The binder covers a largely helical face of an MI domain-containing protein from Rotaria sordida, where a tryptophan and several aliphatic side chains lie between charged residues and loops. It is a 65-residue minibinder that lays two helices against this surface. All structures and binding effects here are computed, and only experiments could confirm them.

Target: MIHLGKTISTNTDPEQCAFKLLQMDLNPQQEMELCQMIMDICVQRRTYEAFFGLLSQALCVFKKEYVQYFEKLIQVQYKTGHGLENVKLRSAAKLFTHLLVTNTMSWAALDHIPIAEEDKTSTSAKFLKMLLSEVIQHLSEPHEIIL

Starting binder: NRIERIRELYKDYKEFLRDEFEELARKNPSPEAERQYRRAMTILSSVLDKIEERNIERAEEEERQ

Modelled complex:
Amino acid sequence: MIHLGKTISTNTDPEQCAFKLLQMDLNPQQEMELCQMIMDICVQRRTYEAFFGLLSQALCVFKKEYVQYFEKLIQVQYKTGHGLENVKLRSAAKLFTHLLVTNTMSWAALDHIPIAEEDKTSTSAKFLKMLLSEVIQHLSEPHEIIL
Amino acid sequence: NRIERIRELYKDYKEFLRDEFEELARKNPSPEAERQYRRAMTILSSVLDKIEERNIERAEEEERQ
């Protein structure tokens, strides 16, 4: 395996892609960078693609250490959400929604986020509301199973 | 004070969540959809309560120091 971005971009099956990425013998810093890259590619698409939620989930299922990397990503996104356009922020929220509703990641990841001094108009509040909205919409679909 | 701001912020999150629930329930009033919405509401409200309480505990600890 030569390049992480290329592997992600050329695979159409999330589980096969996760398997290939895990064979690359990455150290923890590189594993964190991989998770950031998955998010970066995801939010750069015109619209959210389910591949990215499924890839992220597969990594976490195959190797539990990946859960903490995605927990770090949601915490960073919560704190820095001001820097993303609404479309990209919604794509990020959709990826995290998939991890939350599949019980791949715990809502407890949000317990450690520092309280902003700002009120309900803060970037943190905006991201949390977007995340809540995506979760409710996802769970409203007739074929979805309970959290 | 800081604790009051935390409580007001999380009250706003819960009101937002309730408003989203009512909108979806109005658009799709089937009993099955309502059961799913209520379960999601219960879970998310509980999540928000836990996060709020931990932030209040942290704020109280900081004021004592």

Below, residues numbered above 100 are the target's, and the rest are the binder's. Each variant is made from, and compared with, the incumbent, meaning the best design so far.

The first variant combines Tyr13Leu, Gln36Arg and Val47Ile, and is predicted to boost binding. On helix 1, Leu13 keeps the tyrosine's contacts with Leu128 and Lys129 but trades Ala125 for Leu132, a natural hydrophobic partner. On helix 2, Gln36 only grazed the target, whereas Arg36 hydrogen-bonds to the Ser140 backbone and lies against Pro142. Ile47 rests on Trp107, as the valine did. Any of these could contribute, and all three pass into the new incumbent.

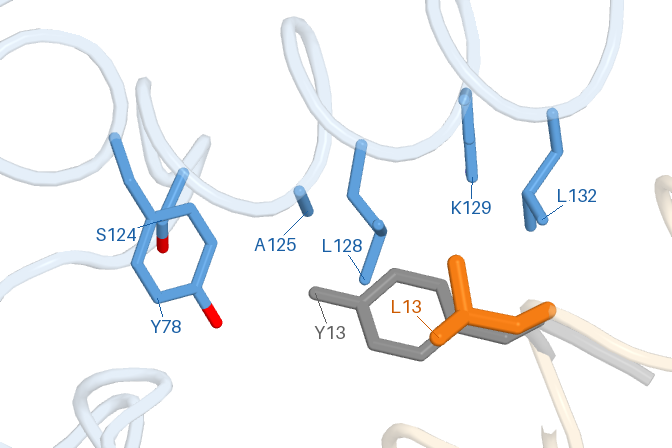
Tyr13Leu near the target's Leu128, Lys129 and Leu132, with the old side chain gray, the new one orange and target residues blue. Only one of the repeated predictions is pictured each time, with dashes for its possible hydrogen bonds; the description keeps to bonds found in a majority of the models.

Pairing Glu20Asp with Ile43His is predicted to diminish binding. Asp20, on helix 1, preserves the hydrogen bond to Ser133 despite being shorter. On helix 2, Ile43 only brushed Leu139, and His43 finds no lasting partner. These small differences do little to explain the loss, and both mutations are dropped.

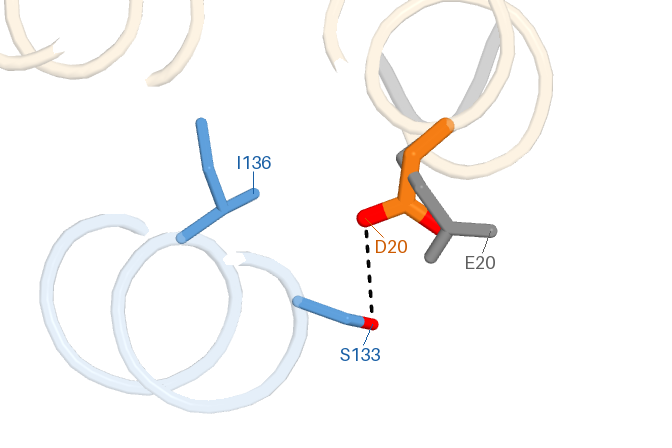
Glu20Asp beside the target's Ser133 and Ile136.

Lys27Gln leaves predicted binding essentially unchanged. Neither side chain makes steady contact with the target from this helix 1 position, which probably explains why the charge matters so little. Lys27 stays.

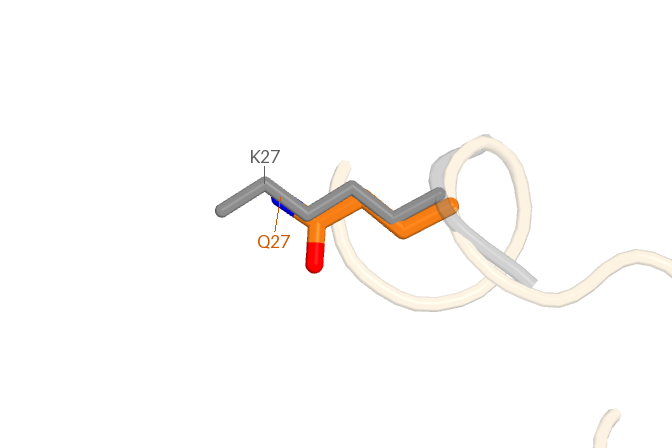
Lys27Gln, with no target residue near enough to draw.

With Phe16Tyr, the prediction is diminished binding. Phe16, on helix 1, lies across Lys129 and Ser133, while the tyrosine keeps only Lys129. The added hydroxyl may prevent the ring from settling in the same place. New hydrogen bonds from Arg5 to the target's backbone apparently do not compensate, so the incumbent stands.

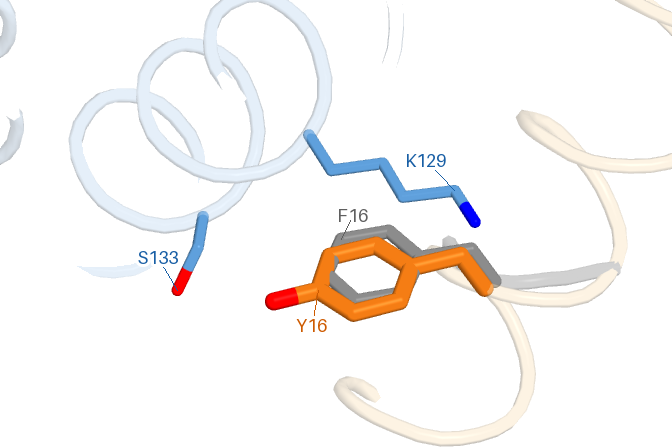
Phe16Tyr next to the target's Lys129 and Ser133.

At the same position, Phe16Val is predicted to diminish binding sharply. Valine also holds Lys129 and loses Ser133, and the salt bridges from Asp12 to Lys129 and from Arg54 to Asp111 disappear. A short, branched side chain probably cannot span this patch. Phe16 is retained.

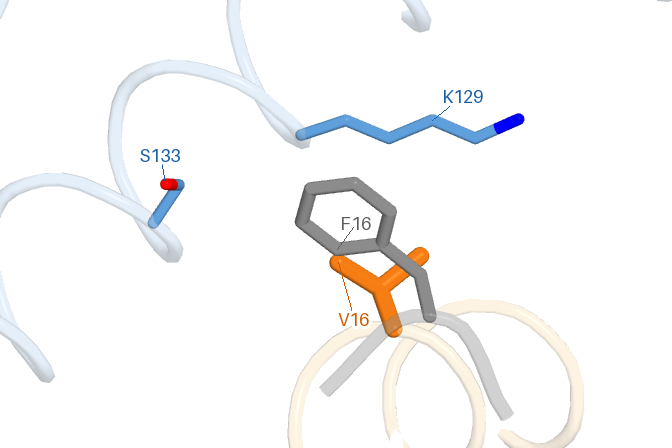
Phe16Val with the target's Lys129 and Ser133.

Next comes Leu17Ile, which is predicted to boost binding. The leucine touched Ile136, and the isoleucine reaches both Ile136 and Leu132. Nearby, Glu20 and Phe21 settle onto Ile136 and Leu44 onto Leu132, while Glu20 gives up its hydrogen bond to Ser133 and Leu24 leaves Ile136. Moving a methyl branch seems to improve the fit of helix 1 around these hydrophobic residues. This becomes the incumbent.

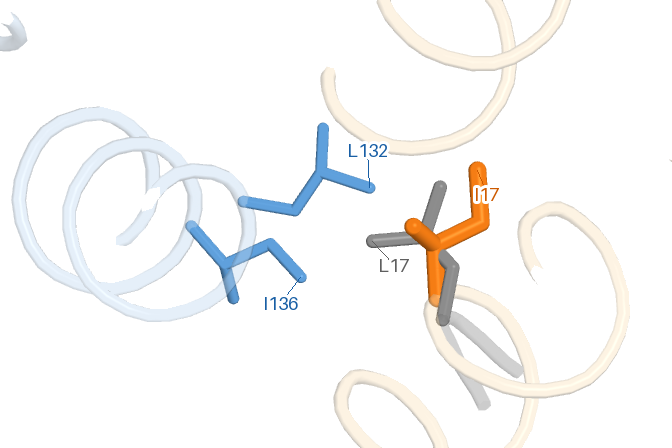
Leu17Ile beside the target's Leu132 and Ile136.

Tyr37Asn makes no appreciable difference to predicted binding. The tyrosine on helix 2 leans on Ser140, which the smaller asparagine scarcely reaches. That contact appears dispensable, but removing it gains nothing, so Tyr37 remains.

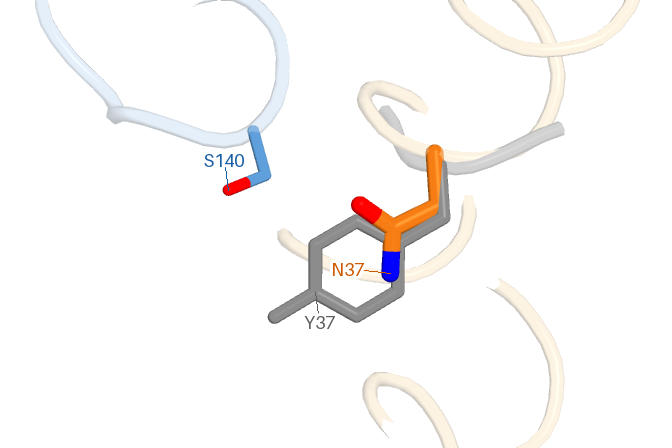
Tyr37Asn near the target's Ser140.

Together, Ala40Val and Asn55Trp, both on helix 2, are predicted to diminish binding greatly. Val40 sits on Leu139, as alanine did. Trp55 replaces a glancing contact with a hydrogen bond to the Asp111 backbone and packing against Ile113 and Pro114. However, Leu13 and Leu44 both lose Leu132, and Ile6 loses Ile115. Extra bulk at either position may lever the binder off the hydrophobic center. Neither mutation is kept.

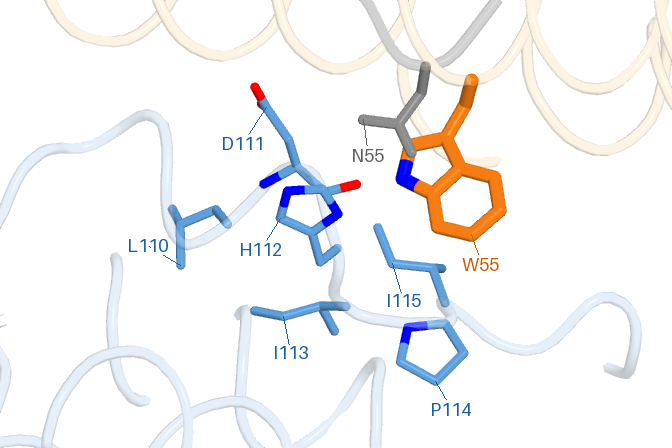
Asn55Trp by the target's Asp111, Ile113 and Pro114.

For Phe16Tyr, Ile17Tyr and Arg54Tyr combined, binding is predicted to diminish steeply, although the complex is too uncertain for new contacts to be described. The mutations replace the ring on Lys129 and Ser133, the isoleucine on Leu132 and Ile136, and the helix 2 arginine that pairs with Asp111. Crowding and the lost charge are plausible causes, and the variant is set aside.

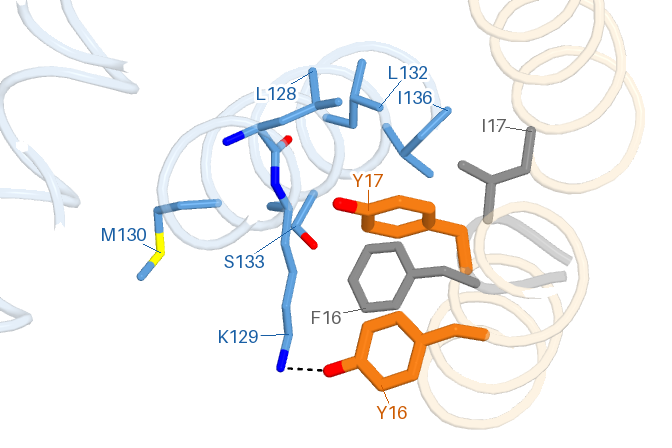
Ile17Tyr and Phe16Tyr near the target's Lys129, Leu132, Ser133 and Ile136.

Predicted binding holds about level with Arg36Met. Methionine gives up the hydrogen bond to the Ser140 backbone and the contacts with Glu141 and Pro142, resting on Ser140 instead, where Leu24 joins it. The arginine's interactions therefore look replaceable, though it stays in the incumbent.

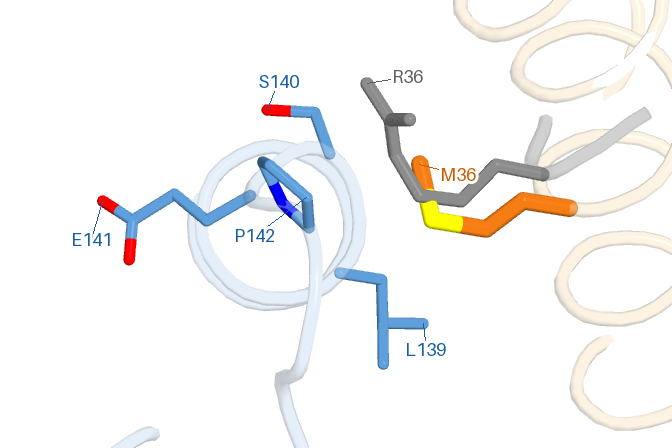
Arg36Met alongside the target's Ser140, Glu141 and Pro142.

A variant carrying Phe16Tyr, Phe21Tyr and Arg58Leu is predicted to diminish binding substantially. Tyr16 again loses Ser133. Tyr21, on helix 1, only skims Ile136, where the phenylalanine packed, and Glu20 and Leu44 lose Ile136 too. Leu58, on helix 2, makes fuller contact with Asp111 and His112 than arginine did. Phe16Tyr was unfavorable alone, and loosening around Ile136 may add to the cost. None is carried forward.

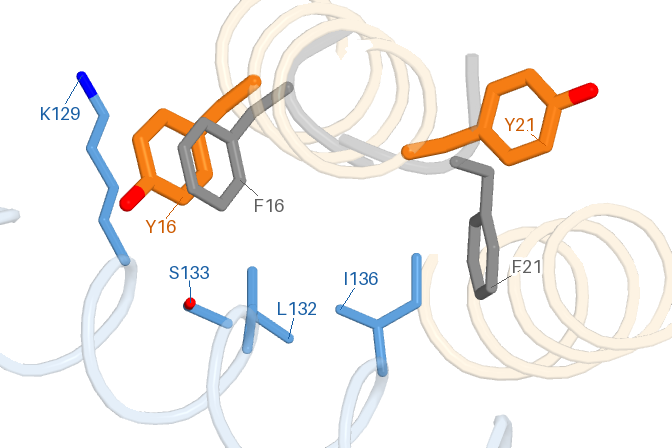
Phe16Tyr and Phe21Tyr with the target's Lys129, Ser133 and Ile136.

Leu13Asn with Phe21Tyr also gives a prediction of much diminished binding. Asn13 keeps Leu132 but loses Leu128 and Lys129, while Tyr21 comes away from Ile136 altogether. Both mutations bring polar groups to hydrophobic contacts, a likely penalty, though their shares cannot be separated. The incumbent is unchanged.

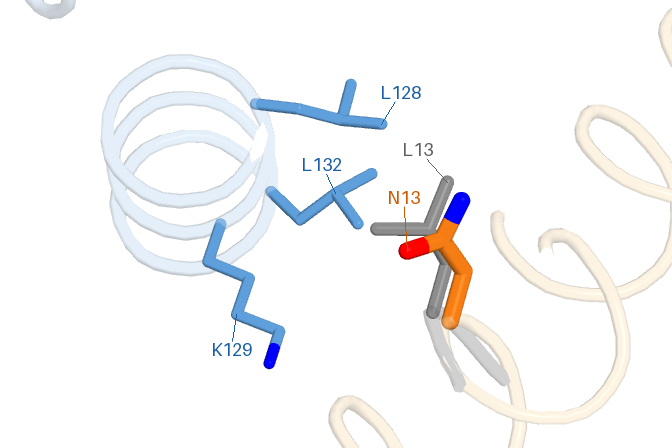
Leu13Asn near the target's Leu128, Lys129 and Leu132.

The combination of Phe16Gln, Arg36Val and Arg58Asn has little net effect on predicted binding. Gln16 lies against Lys129 and Leu132 and hydrogen-bonds to the Lys129 backbone. Val36 loses the arginine's contacts and just grazes Leu139, while Asn58 gains a hydrogen bond to the Asp111 backbone. Gains and losses may cancel, but position 16 apparently can do without a ring, perhaps because glutamine offers reach without tyrosine's bulk. The variant is not adopted.

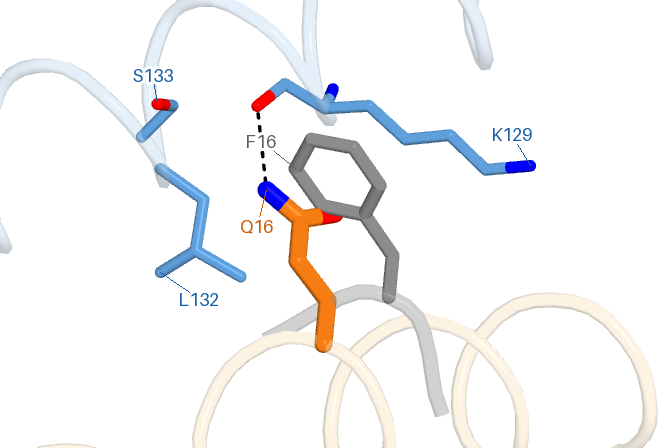
Phe16Gln beside the target's Lys129, Leu132 and Ser133.

Changing helix 1 with Leu9Asn, Tyr10Phe and Asp12Ile likewise leaves predicted binding about where it was. Asn9 replaces packing on Ile115 with a hydrogen bond to its backbone, and Phe10 packs on Ile115 where tyrosine had no stable contact. Ile12 forfeits the salt bridge to Lys129, and Leu13 slips off Lys129 and Leu132. The new loop contacts may offset these losses, and the incumbent remains.

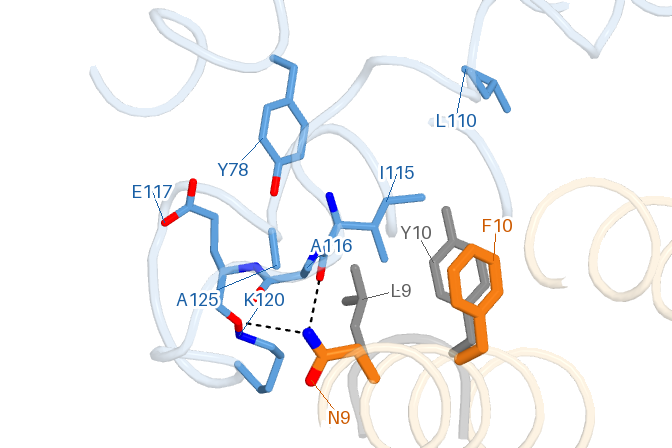
Leu9Asn and Tyr10Phe around the target's Ile115, Ala116 and Glu117.

On its own, Leu44Tyr is predicted to diminish binding severely. Leu44 reaches from helix 2 into a cluster formed by Trp107, Leu132, Val135 and Ile136. Tyrosine keeps Trp107 and Val135 but exchanges Leu132 and Ile136 for Leu139. Meanwhile, Ala40 loses Leu139 and Arg36 loses its hydrogen bond. The larger, hydroxyl-tipped ring probably fits badly and shifts the helix, so Leu44 stays.

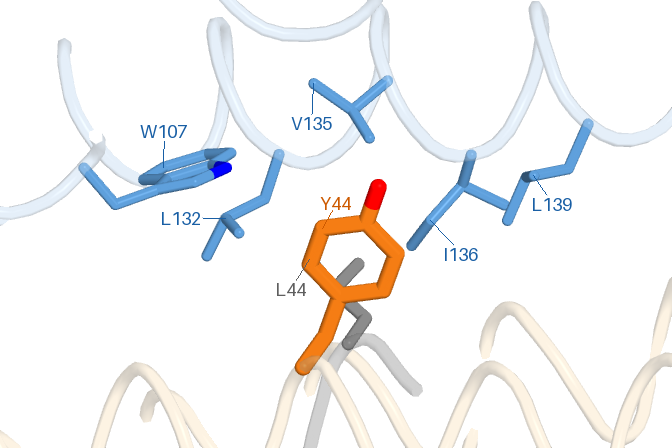
Leu44Tyr among the target's Trp107, Leu132, Val135, Ile136 and Leu139.

Ile43Gln paired with Asn55Ile is predicted to boost binding. Gln43 keeps the isoleucine's contact with Ile146, while Ile55 packs against Asp111, which asparagine only brushed. A moderately sized side chain may fill this space without the disruption seen in the Trp55 variant, but neither mutation was tested alone. Both are kept.

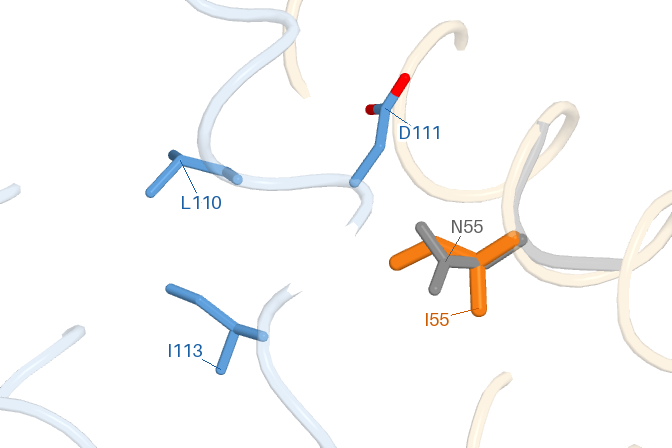
Asn55Ile near the target's Leu110, Asp111 and Ile113.

That variant is the best overall, carrying Tyr13Leu, Leu17Ile, Gln36Arg, Ile43Gln, Val47Ile and Asn55Ile. Its interface is modelled with confidence, and it is predicted to bind far better than the starting design.

Final binder: NRIERIRELYKDLKEFIRDEFEELARKNPSPEAERRYRRAMTQLSSILDKIEERIIERAEEEERQ

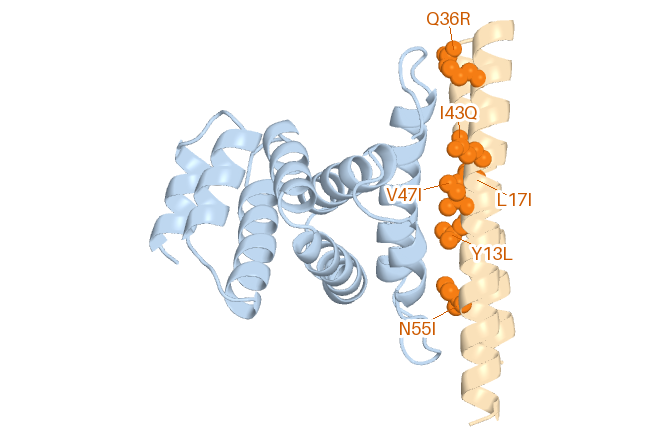
The final complex, with the target pale blue, the binder pale orange and side chains that differ from the start shown as orange spheres.

Against this target, the predictions favor closely fitting aliphatic side chains over Trp107, Leu128, Leu132, Val135 and Ile136. The clearest evidence supports leucine at binder position 44 and isoleucine at 17, with Leu13, Phe21, Ile47, Leu48 and Ile51 completing the hydrophobic surface. Position 16 does well with phenylalanine across Lys129 and Ser133, and glutamine may also serve. Toward the edges, the best design pairs Asp12 with Lys129 and Arg54 with Asp111, and sets Ile55 against Asp111, while positions 27, 36 and 37 tolerate change.

The predictions argue against tyrosine at 16 or 44 and valine at 16. Less directly, since these came in combinations, they discourage asparagine at 13, tyrosine at 17 or 21, and added bulk at 40 together with tryptophan at 55. New peripheral contacts seem a poor trade if they disturb the packing around the target's Leu132 and Ile136.